Editing a minibinder against an Asgard C_GCAxxG_C_C family protein

The surface this binder covers is a largely hydrophobic patch with polar and charged residues around it. It lies on a C_GCAxxG_C_C family protein from the Asgard group, and the sequence used may be one domain of that protein. The binder is a helical minibinder of 72 residues. All structures and binding effects described here are computational predictions, not measurements.

Target sequence: MTEIEEIEKRFKKKIEELRIELPKKYTEGKIATQNCAALTMRSFLEIIDVKNLNYINMASPLASIANTCGAVNAALMIIGMIAGRNGKKELHQLAAATEGMKFINQFNKEFGSIQCLTLTGGYDLLTLEGMENYLKDKIWEKKCYKYVVLAIDIIGKLYKKQVARIFLK

Starting binder sequence: MIEELAESLKEVLKQDNPRDVKQVAAYQLQYVYGDEEEKKEFIKQVRVLKAKVKNPEARAILREAIQVLKRL

Predicted structure:
Amino acid sequence: MTEIEEIEKRFKKKIEELRIELPKKYTEGKIATQNCAALTMRSFLEIIDVKNLNYINMASPLASIANTCGAVNAALMIIGMIAGRNGKKELHQLAAATEGMKFINQFNKEFGSIQCLTLTGGYDLLTLEGMENYLKDKIWEKKCYKYVVLAIDIIGKLYKKQVARIFLK
Amino acid sequence: MIEELAESLKEVLKQDNPRDVKQVAAYQLQYVYGDEEEKKEFIKQVRVLKAKVKNPEARAILREAIQVLKRL
């Protein structure tokens, strides 16, 4: 099995696992303390077999205060890990930014927005009423977990070669 | 975990900024959702904090957070 085929297998397996486990966030296997950004980063780290909590902790705040979806923000960090790792020069930073735009364009094509308020269907998670209704209306299991799954799927489709080359050694 | 949530909320209450208190309290609701024992314990901690808060807007926010927790 080539390194690229191995990475493809790991992404497909992880996506299948996420589709089963993420909807259960608040009921079975409680992962309530793990937000969309942390779960996206954790999922990628598991695919590349990296055990470094610091990456997850760096991603976690991206869910709490940004308009941008936490899964999208974490995916952009992952793209920085992929694109930036190949460079020793400032030019690689510009390449990473360009790769981020590719991700955003594909995410937008699927869901029409990268904004949490829009993606949730109008739930402002920084208000008591918004968070209450988000939880009661089960917006995580109806919508938000799918954004985590899509983020991982897009990364795997765009970057399987680079991920295999950089992290499977 | 409940002690860390309460401490975080206590720190934001020192800033005397009701908007920040509201955002933190709102975001914290999800961390105890789905676990009745954690909800009860968090409510107890929020009540302790509320009793010491002088700013009426912040106190009203904490009162509302308790009511939301009871409904969840």

On the target, a loop carrying Leu126 and Thr127 leads into a helix that presents Leu128, Met131, Glu132, Leu135 and Lys136. Tyr26, Thr33 and Ser64 contribute from elsewhere in the chain. The binder meets this surface mainly with its second and fourth helices and the loops that follow them. Each mutant is built from the best design so far, called the reference, and compared with it. The starting binder is the first reference.

1. Changing leucine 72 to tyrosine is predicted to weaken binding sharply. In the reference, this last residue of the binder rests against the target's Glu132, Leu135 and Lys136. Leucine suits such a spot, since it can touch both another leucine and the carbon stems of charged side chains. The mutant cannot be placed on the target with confidence, so its contacts are unknown, but a long, rigid ring may not fit the same space. Leu72 stays.

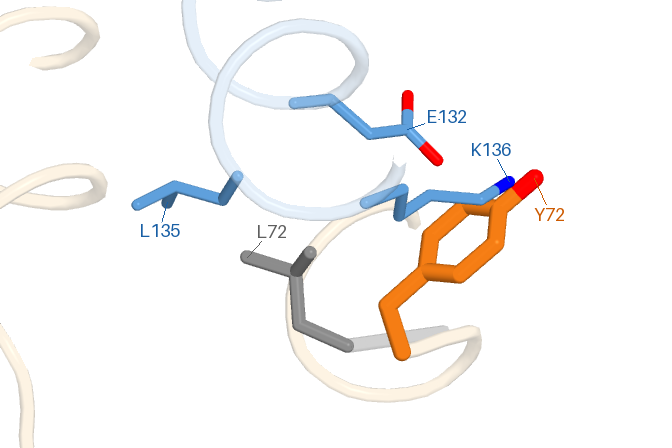
Leucine 72 to tyrosine, laid onto the reference pose near target Glu132, Leu135 and Lys136, with the old side chain gray, the new one orange and target residues blue. Only one of the repeated predictions is pictured each time, with dashes for its possible hydrogen bonds; some don't hold up in repeat predictions, and the text doesn't count them.

2. The mutant with alanine 26 to phenylalanine underperforms in silico by a wide margin. The binder's Ala26, in the second helix, sits against the target's Leu126, Thr127 and Leu128, and with phenylalanine no reliable binding arrangement emerges. When a lone methyl group reaches several neighbors, the backbones are probably close together, leaving little room for a ring. The edit is dropped.

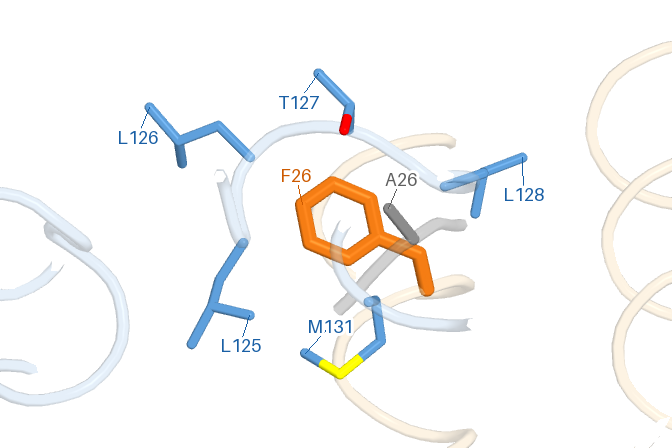
Alanine 26 to phenylalanine, shown with the target stretch from Leu125 to Leu128 and with Met131.

3. Valine 68 to phenylalanine is predicted to impair binding severely. From the binder's fourth helix, Val68 leans on the target's Glu132. The mutant's position on the target is uncertain, so the cause can only be inferred: the ring may push the two helices apart where compact valine lets them meet. The reference is unchanged.

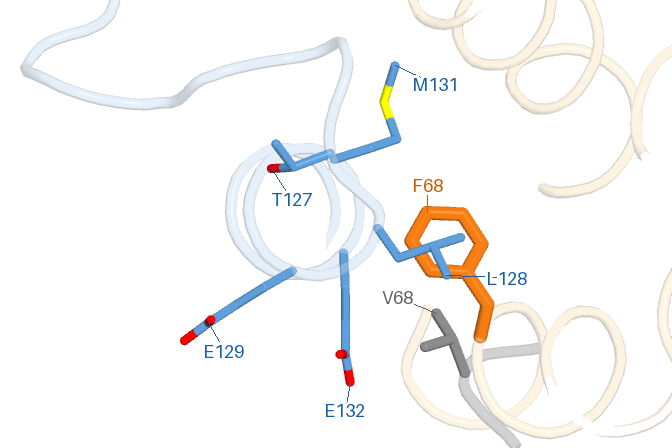
Valine 68 to phenylalanine, overlaid on the reference pose beside target Leu128, Met131 and Glu132.

4. Three edits come together: leucine 29 to histidine, glutamine 30 to glutamate and tyrosine 31 to lysine. They are predicted to diminish binding greatly. In the reference, these second-helix residues cover much of the site. Leu29 touches the target's Leu128 and Met131, Gln30 hydrogen-bonds to its Tyr26 while contacting Met131 and Leu135, and Tyr31 lies against its Thr33. The mutant yields no trustworthy model of the complex. Polar and charged groups are costly to bury, which may explain the result, but no single edit can be blamed. None is kept.

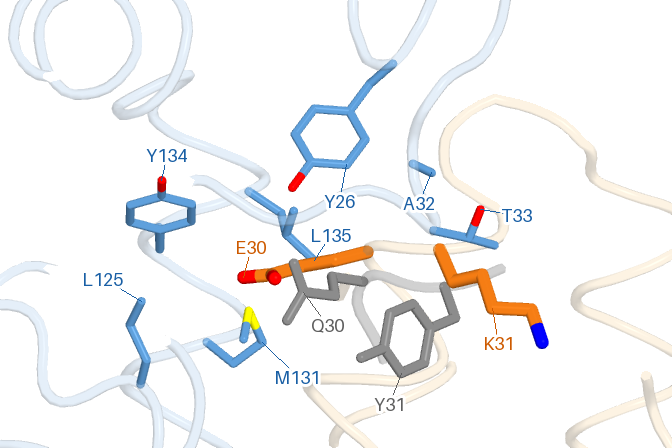
Glutamine 30 to glutamate and tyrosine 31 to lysine, laid onto the reference pose with target Tyr26, Thr33, Met131 and Leu135.

5. A mutant combining aspartate 20 to leucine, glutamine 23 to alanine and alanine 65 to threonine outperforms the reference in silico. Position 20, in the binder's second helix, has no consistent contact with the target before or after. Ala23 touches the target's Leu126, as Gln23 did, while Thr65 in the fourth helix only grazes the Leu128 that Ala65 rested on. These contacts do not explain the gain. Leucine and alanine generally favor helices, so a steadier second helix is one possibility, but the edits are not tested separately. All three are carried forward in the new reference.

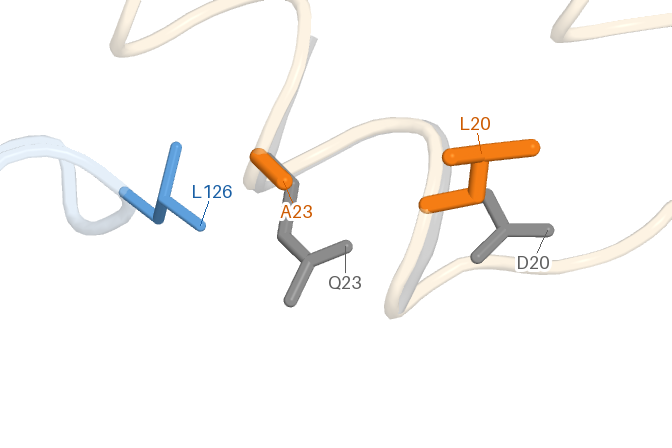
Glutamine 23 to alanine and aspartate 20 to leucine, shown with target Leu126.

6. With tyrosine 33 to phenylalanine, predicted binding is essentially unchanged. Tyr33, in the loop after the binder's second helix, lies against the target's Tyr26 and Leu135 and hydrogen-bonds to the Leu135 backbone. Phenylalanine keeps the packing against both residues but loses the bond. This suggests that the ring does most of the work and the hydroxyl adds little net benefit. The reference retains Tyr33.

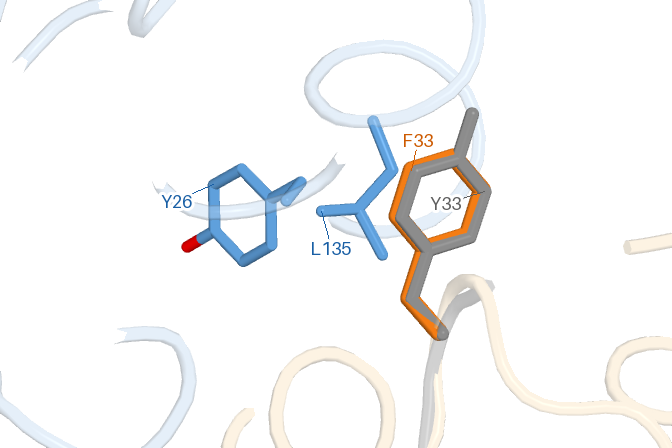
Tyrosine 33 to phenylalanine, shown with target Tyr26 and Leu135.

7. Leucine 29 to isoleucine, glutamine 30 to tyrosine and glutamate 64 to aspartate are together predicted to weaken binding. Ile29 keeps the target's Met131 but loses Leu128, and the shorter Asp64, in the fourth helix, hardly reaches Leu128 either. Tyr30 still touches Met131 but gives up the target's Tyr26 and Leu135. Instead it contacts Lys25 and Asn35 and hydrogen-bonds to Lys25 and the Gln34 backbone.

Elsewhere, the binder's Lys22 gains contact with Thr127, its Ala26 loses Leu126, and its Tyr33 loses the bond to the Leu135 backbone. The new contacts apparently fail to repay the lost hydrophobic packing, though each edit's share is unknown. The set is discarded.

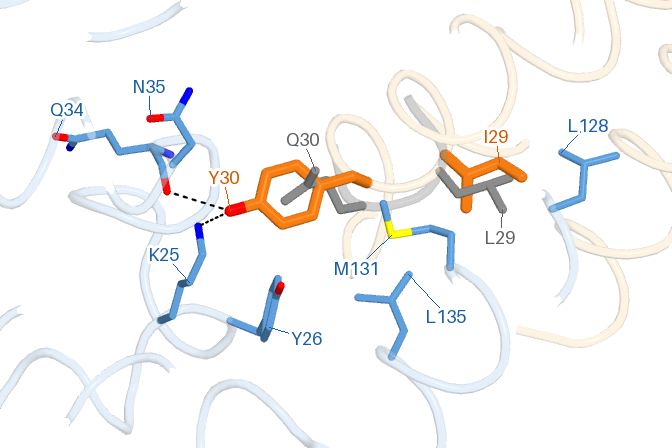
Glutamine 30 to tyrosine and leucine 29 to isoleucine, among target Lys25, Tyr26, Gln34, Asn35, Leu128, Met131 and Leu135.

8. The next mutant carries alanine 26 to phenylalanine, tyrosine 27 to tryptophan and glutamate 64 to leucine, and it strongly underperforms in silico. In the reference, the binder's Ala26 fits against the target's Leu126 to Leu128, Tyr27 touches Ser64, and Glu64 touches Leu128. The mutant has no dependable modelled placement. Phe26 alone was very damaging in the starting design and could account for this result, so little can be concluded about the other two edits. The reference stands.

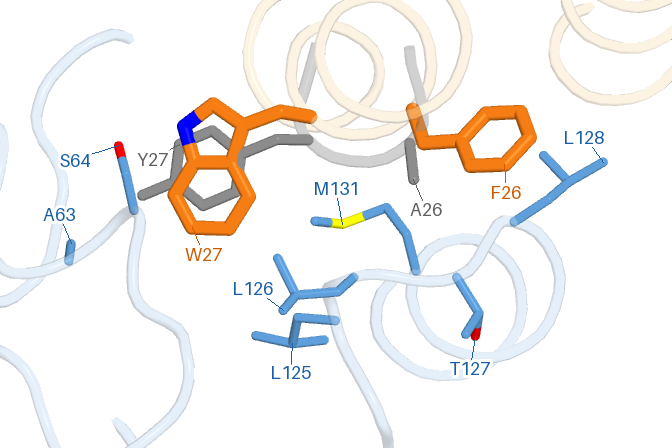
Tyrosine 27 to tryptophan and alanine 26 to phenylalanine, shown with target Ala63, Ser64, Leu126, Thr127 and Leu128.

9. A large drop in binding is predicted for valine 68 to glycine. With no side chain, the binder residue all but loses its contact with the target's Glu132, and glycine also tends to destabilize helices. Since phenylalanine fared badly here too, the position seems to need a side chain of moderate size, enough to fill the gap without crowding it. Val68 remains.

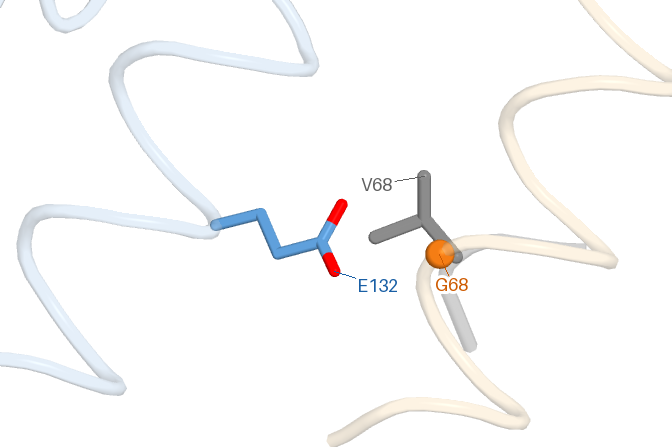
Valine 68 to glycine, shown with target Glu132.

10. Alanine 23 to leucine is predicted to diminish binding. Leucine still touches the target's Leu126, which looks like a natural hydrophobic pairing. However, the binder's Ala26 loses its own contact with Leu126, and its Tyr27 comes away from the target's Ser64. The larger side chain may act as a wedge that shifts the second helix, so an edit has to be judged by its neighbors' contacts as well as its own. Ala23 is retained.

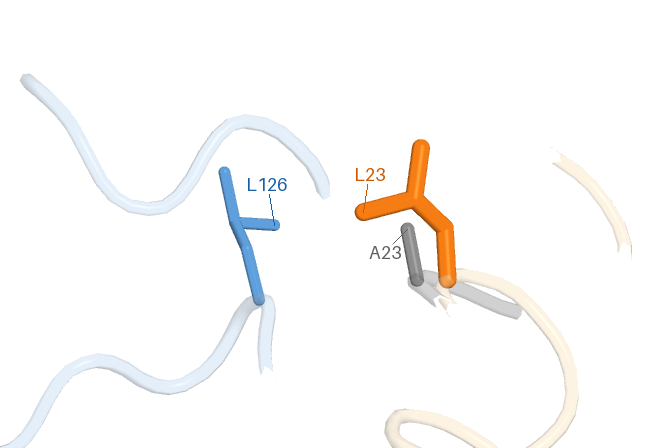
Alanine 23 to leucine, shown with target Leu126.

11. Replacing arginine 71 with alanine gives a mutant that underperforms in silico. At the end of the binder's fourth helix, Arg71 forms a salt bridge with the target's Glu132 but also lies near the positively charged Lys136. Alanine removes both the attraction and the possible repulsion, and makes little contact with either residue. The salt bridge appears to be worth more than the nearby like charge costs. The edit is not kept.

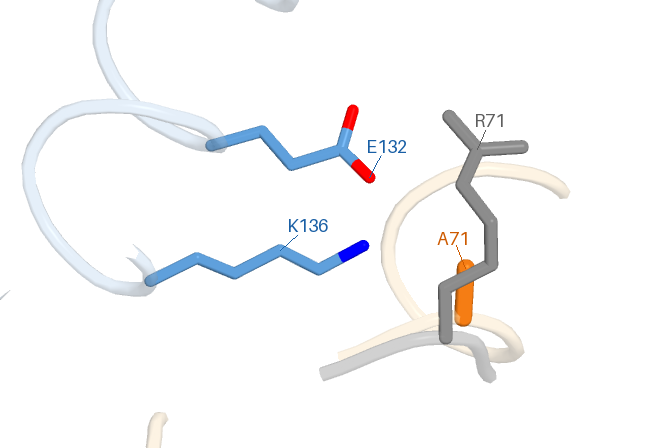
Arginine 71 to alanine, shown with target Glu132 and Lys136.

12. Arginine 71 to histidine is predicted to impair binding. The backbone of His71 hydrogen-bonds to the target's Lys136, but the salt bridge to Glu132 is gone, and the binder's Leu72 loses its contact with Lys136. Histidine is shorter than arginine and mostly uncharged at neutral pH, which probably makes it a poor partner for the glutamate. Arg71 stays.

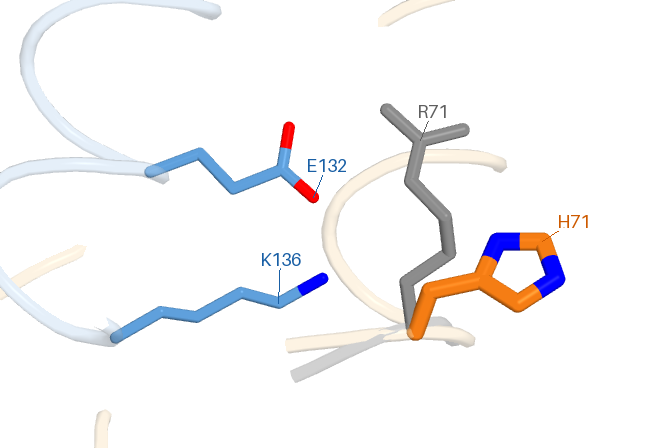
Arginine 71 to histidine, shown with target Glu132 and Lys136.

13. For arginine 71 to tyrosine, binding is predicted to weaken greatly. Tyr71 makes no salt bridge with the target's Glu132 and only brushes Lys136. Alanine, histidine and tyrosine all lose the same charge pair, which supports its importance, although the contacts do not show why tyrosine fares worst. The reference is kept.

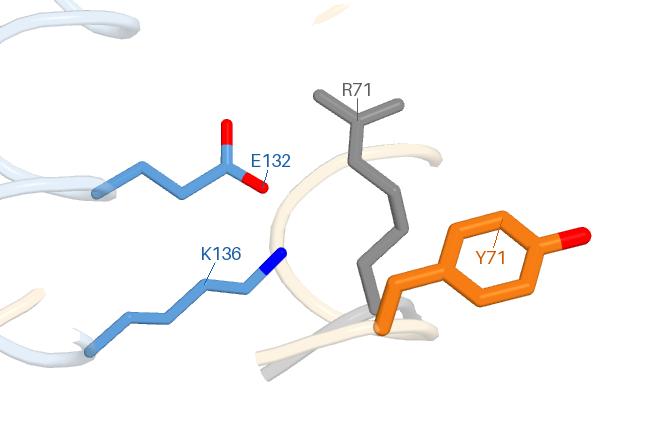
Arginine 71 to tyrosine, shown with target Glu132 and Lys136.

14. Tyrosine 33 to methionine, glutamate 64 to leucine and arginine 71 to tryptophan are jointly predicted to diminish binding severely. The edits remove the ring that lies on the target's Tyr26 and Leu135, alter a neighbor of Leu128, and abolish the charge that pairs with Glu132. No convincing arrangement of the complex is found. Losing Arg71 probably contributes, given the single edits there, but the effects cannot be separated. All three are dropped.

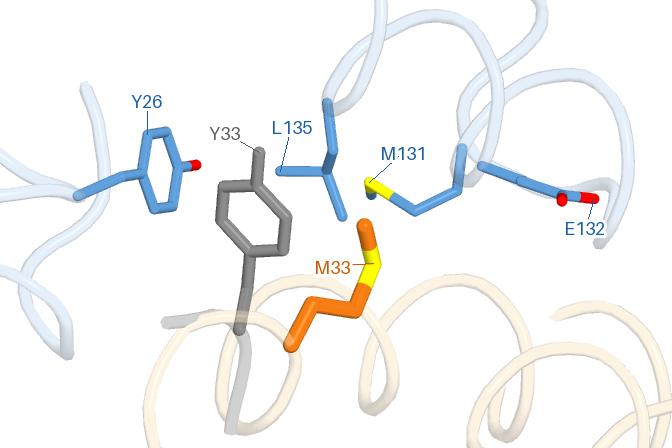
Tyrosine 33 to methionine, overlaid on the reference pose with target Tyr26, Met131, Glu132 and Leu135.

15. The mutant with leucine 29 to tyrosine underperforms heavily in silico. Tyr29 keeps the target's Leu128 and Met131 and also reaches Glu132, while the binder's Lys22 and Arg71 gain packing against Leu128 and Glu132, respectively. Yet the binder's Ala26 loses Leu126, Tyr27 loses Ser64, and Gln30 loses Met131. The ring seems to win its extra contact by unseating the rest of the second helix. Leu29 remains.

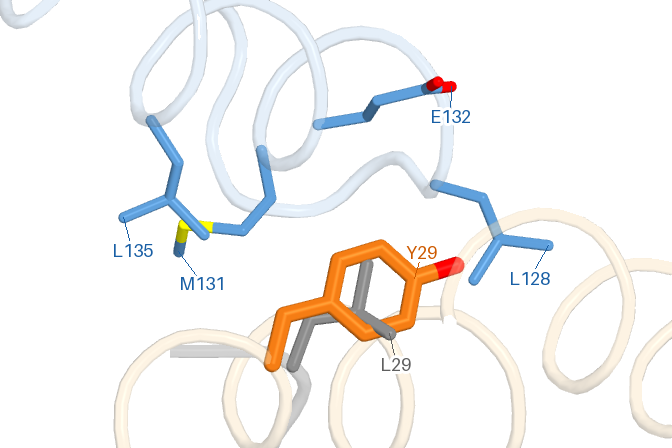
Leucine 29 to tyrosine, shown with target Leu128, Met131, Glu132 and Leu135.

16. Lysine 22 to glutamate is predicted to strengthen binding. Lys22, in the binder's second helix, scarcely contacts the target's Leu126. Glu22 settles against Thr127 and Leu128 and hydrogen-bonds to the Leu128 backbone. That residue lies where the target's loop turns into a helix, and the first turn of a helix has free backbone NH groups and a partial positive charge. A carboxylate suits such a site much better than a lysine amine, which probably explains the gain. This mutant becomes the reference.

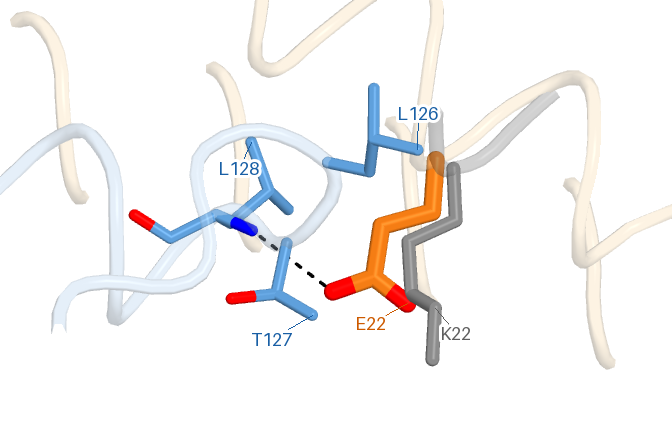
Lysine 22 to glutamate, shown with target Leu126, Thr127 and Leu128.

Mutant 16 is the best design overall. It carries aspartate 20 to leucine, lysine 22 to glutamate, glutamine 23 to alanine and alanine 65 to threonine, and it far outperforms the starting binder in silico. Its interface is modelled with confidence and includes a hydrogen bond from the binder's Tyr27 to the target's Asn35 that the starting design lacks.

Final binder sequence: MIEELAESLKEVLKQDNPRLVEAVAAYQLQYVYGDEEEKKEFIKQVRVLKAKVKNPEARAILRETIQVLKRL

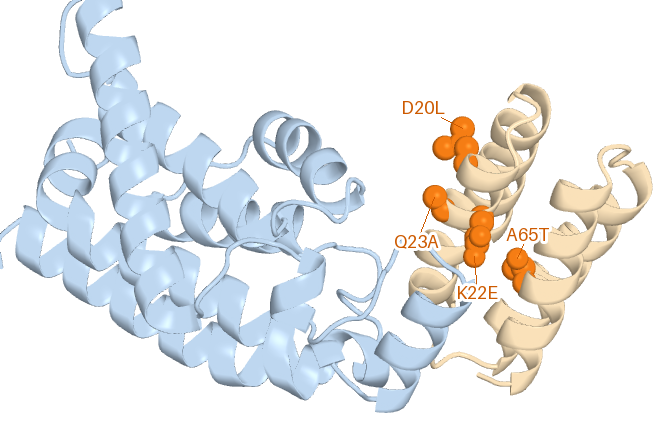
The whole final complex, with the target pale blue, the binder pale orange and the side chains that differ from the start as orange spheres.

Against this target, the predictions favor a closely seated second helix. At the target's Leu126 to Leu128, that means a glutamate at binder position 22 to accept a backbone hydrogen bond, and small alanines at 23 and 26. Across Leu128, Met131, Leu135 and Tyr26, they favor leucine at binder position 29 and an aromatic ring at 33, either tyrosine or phenylalanine. Gln30, with its hydrogen bond to the target's Tyr26, appears worth keeping, though it is only ever edited in combination. Along Glu132, Leu135 and Lys136, the preferred binder residues are a compact valine at 68, a salt-bridging arginine at 71 and a leucine at 72.

The predictions disfavor aromatic rings at binder positions 26, 29, 68 and 72, leucine at 23, glycine at 68 and loss of the positive charge at 71. On this surface, a new contact seems most useful when it leaves the existing packing in place.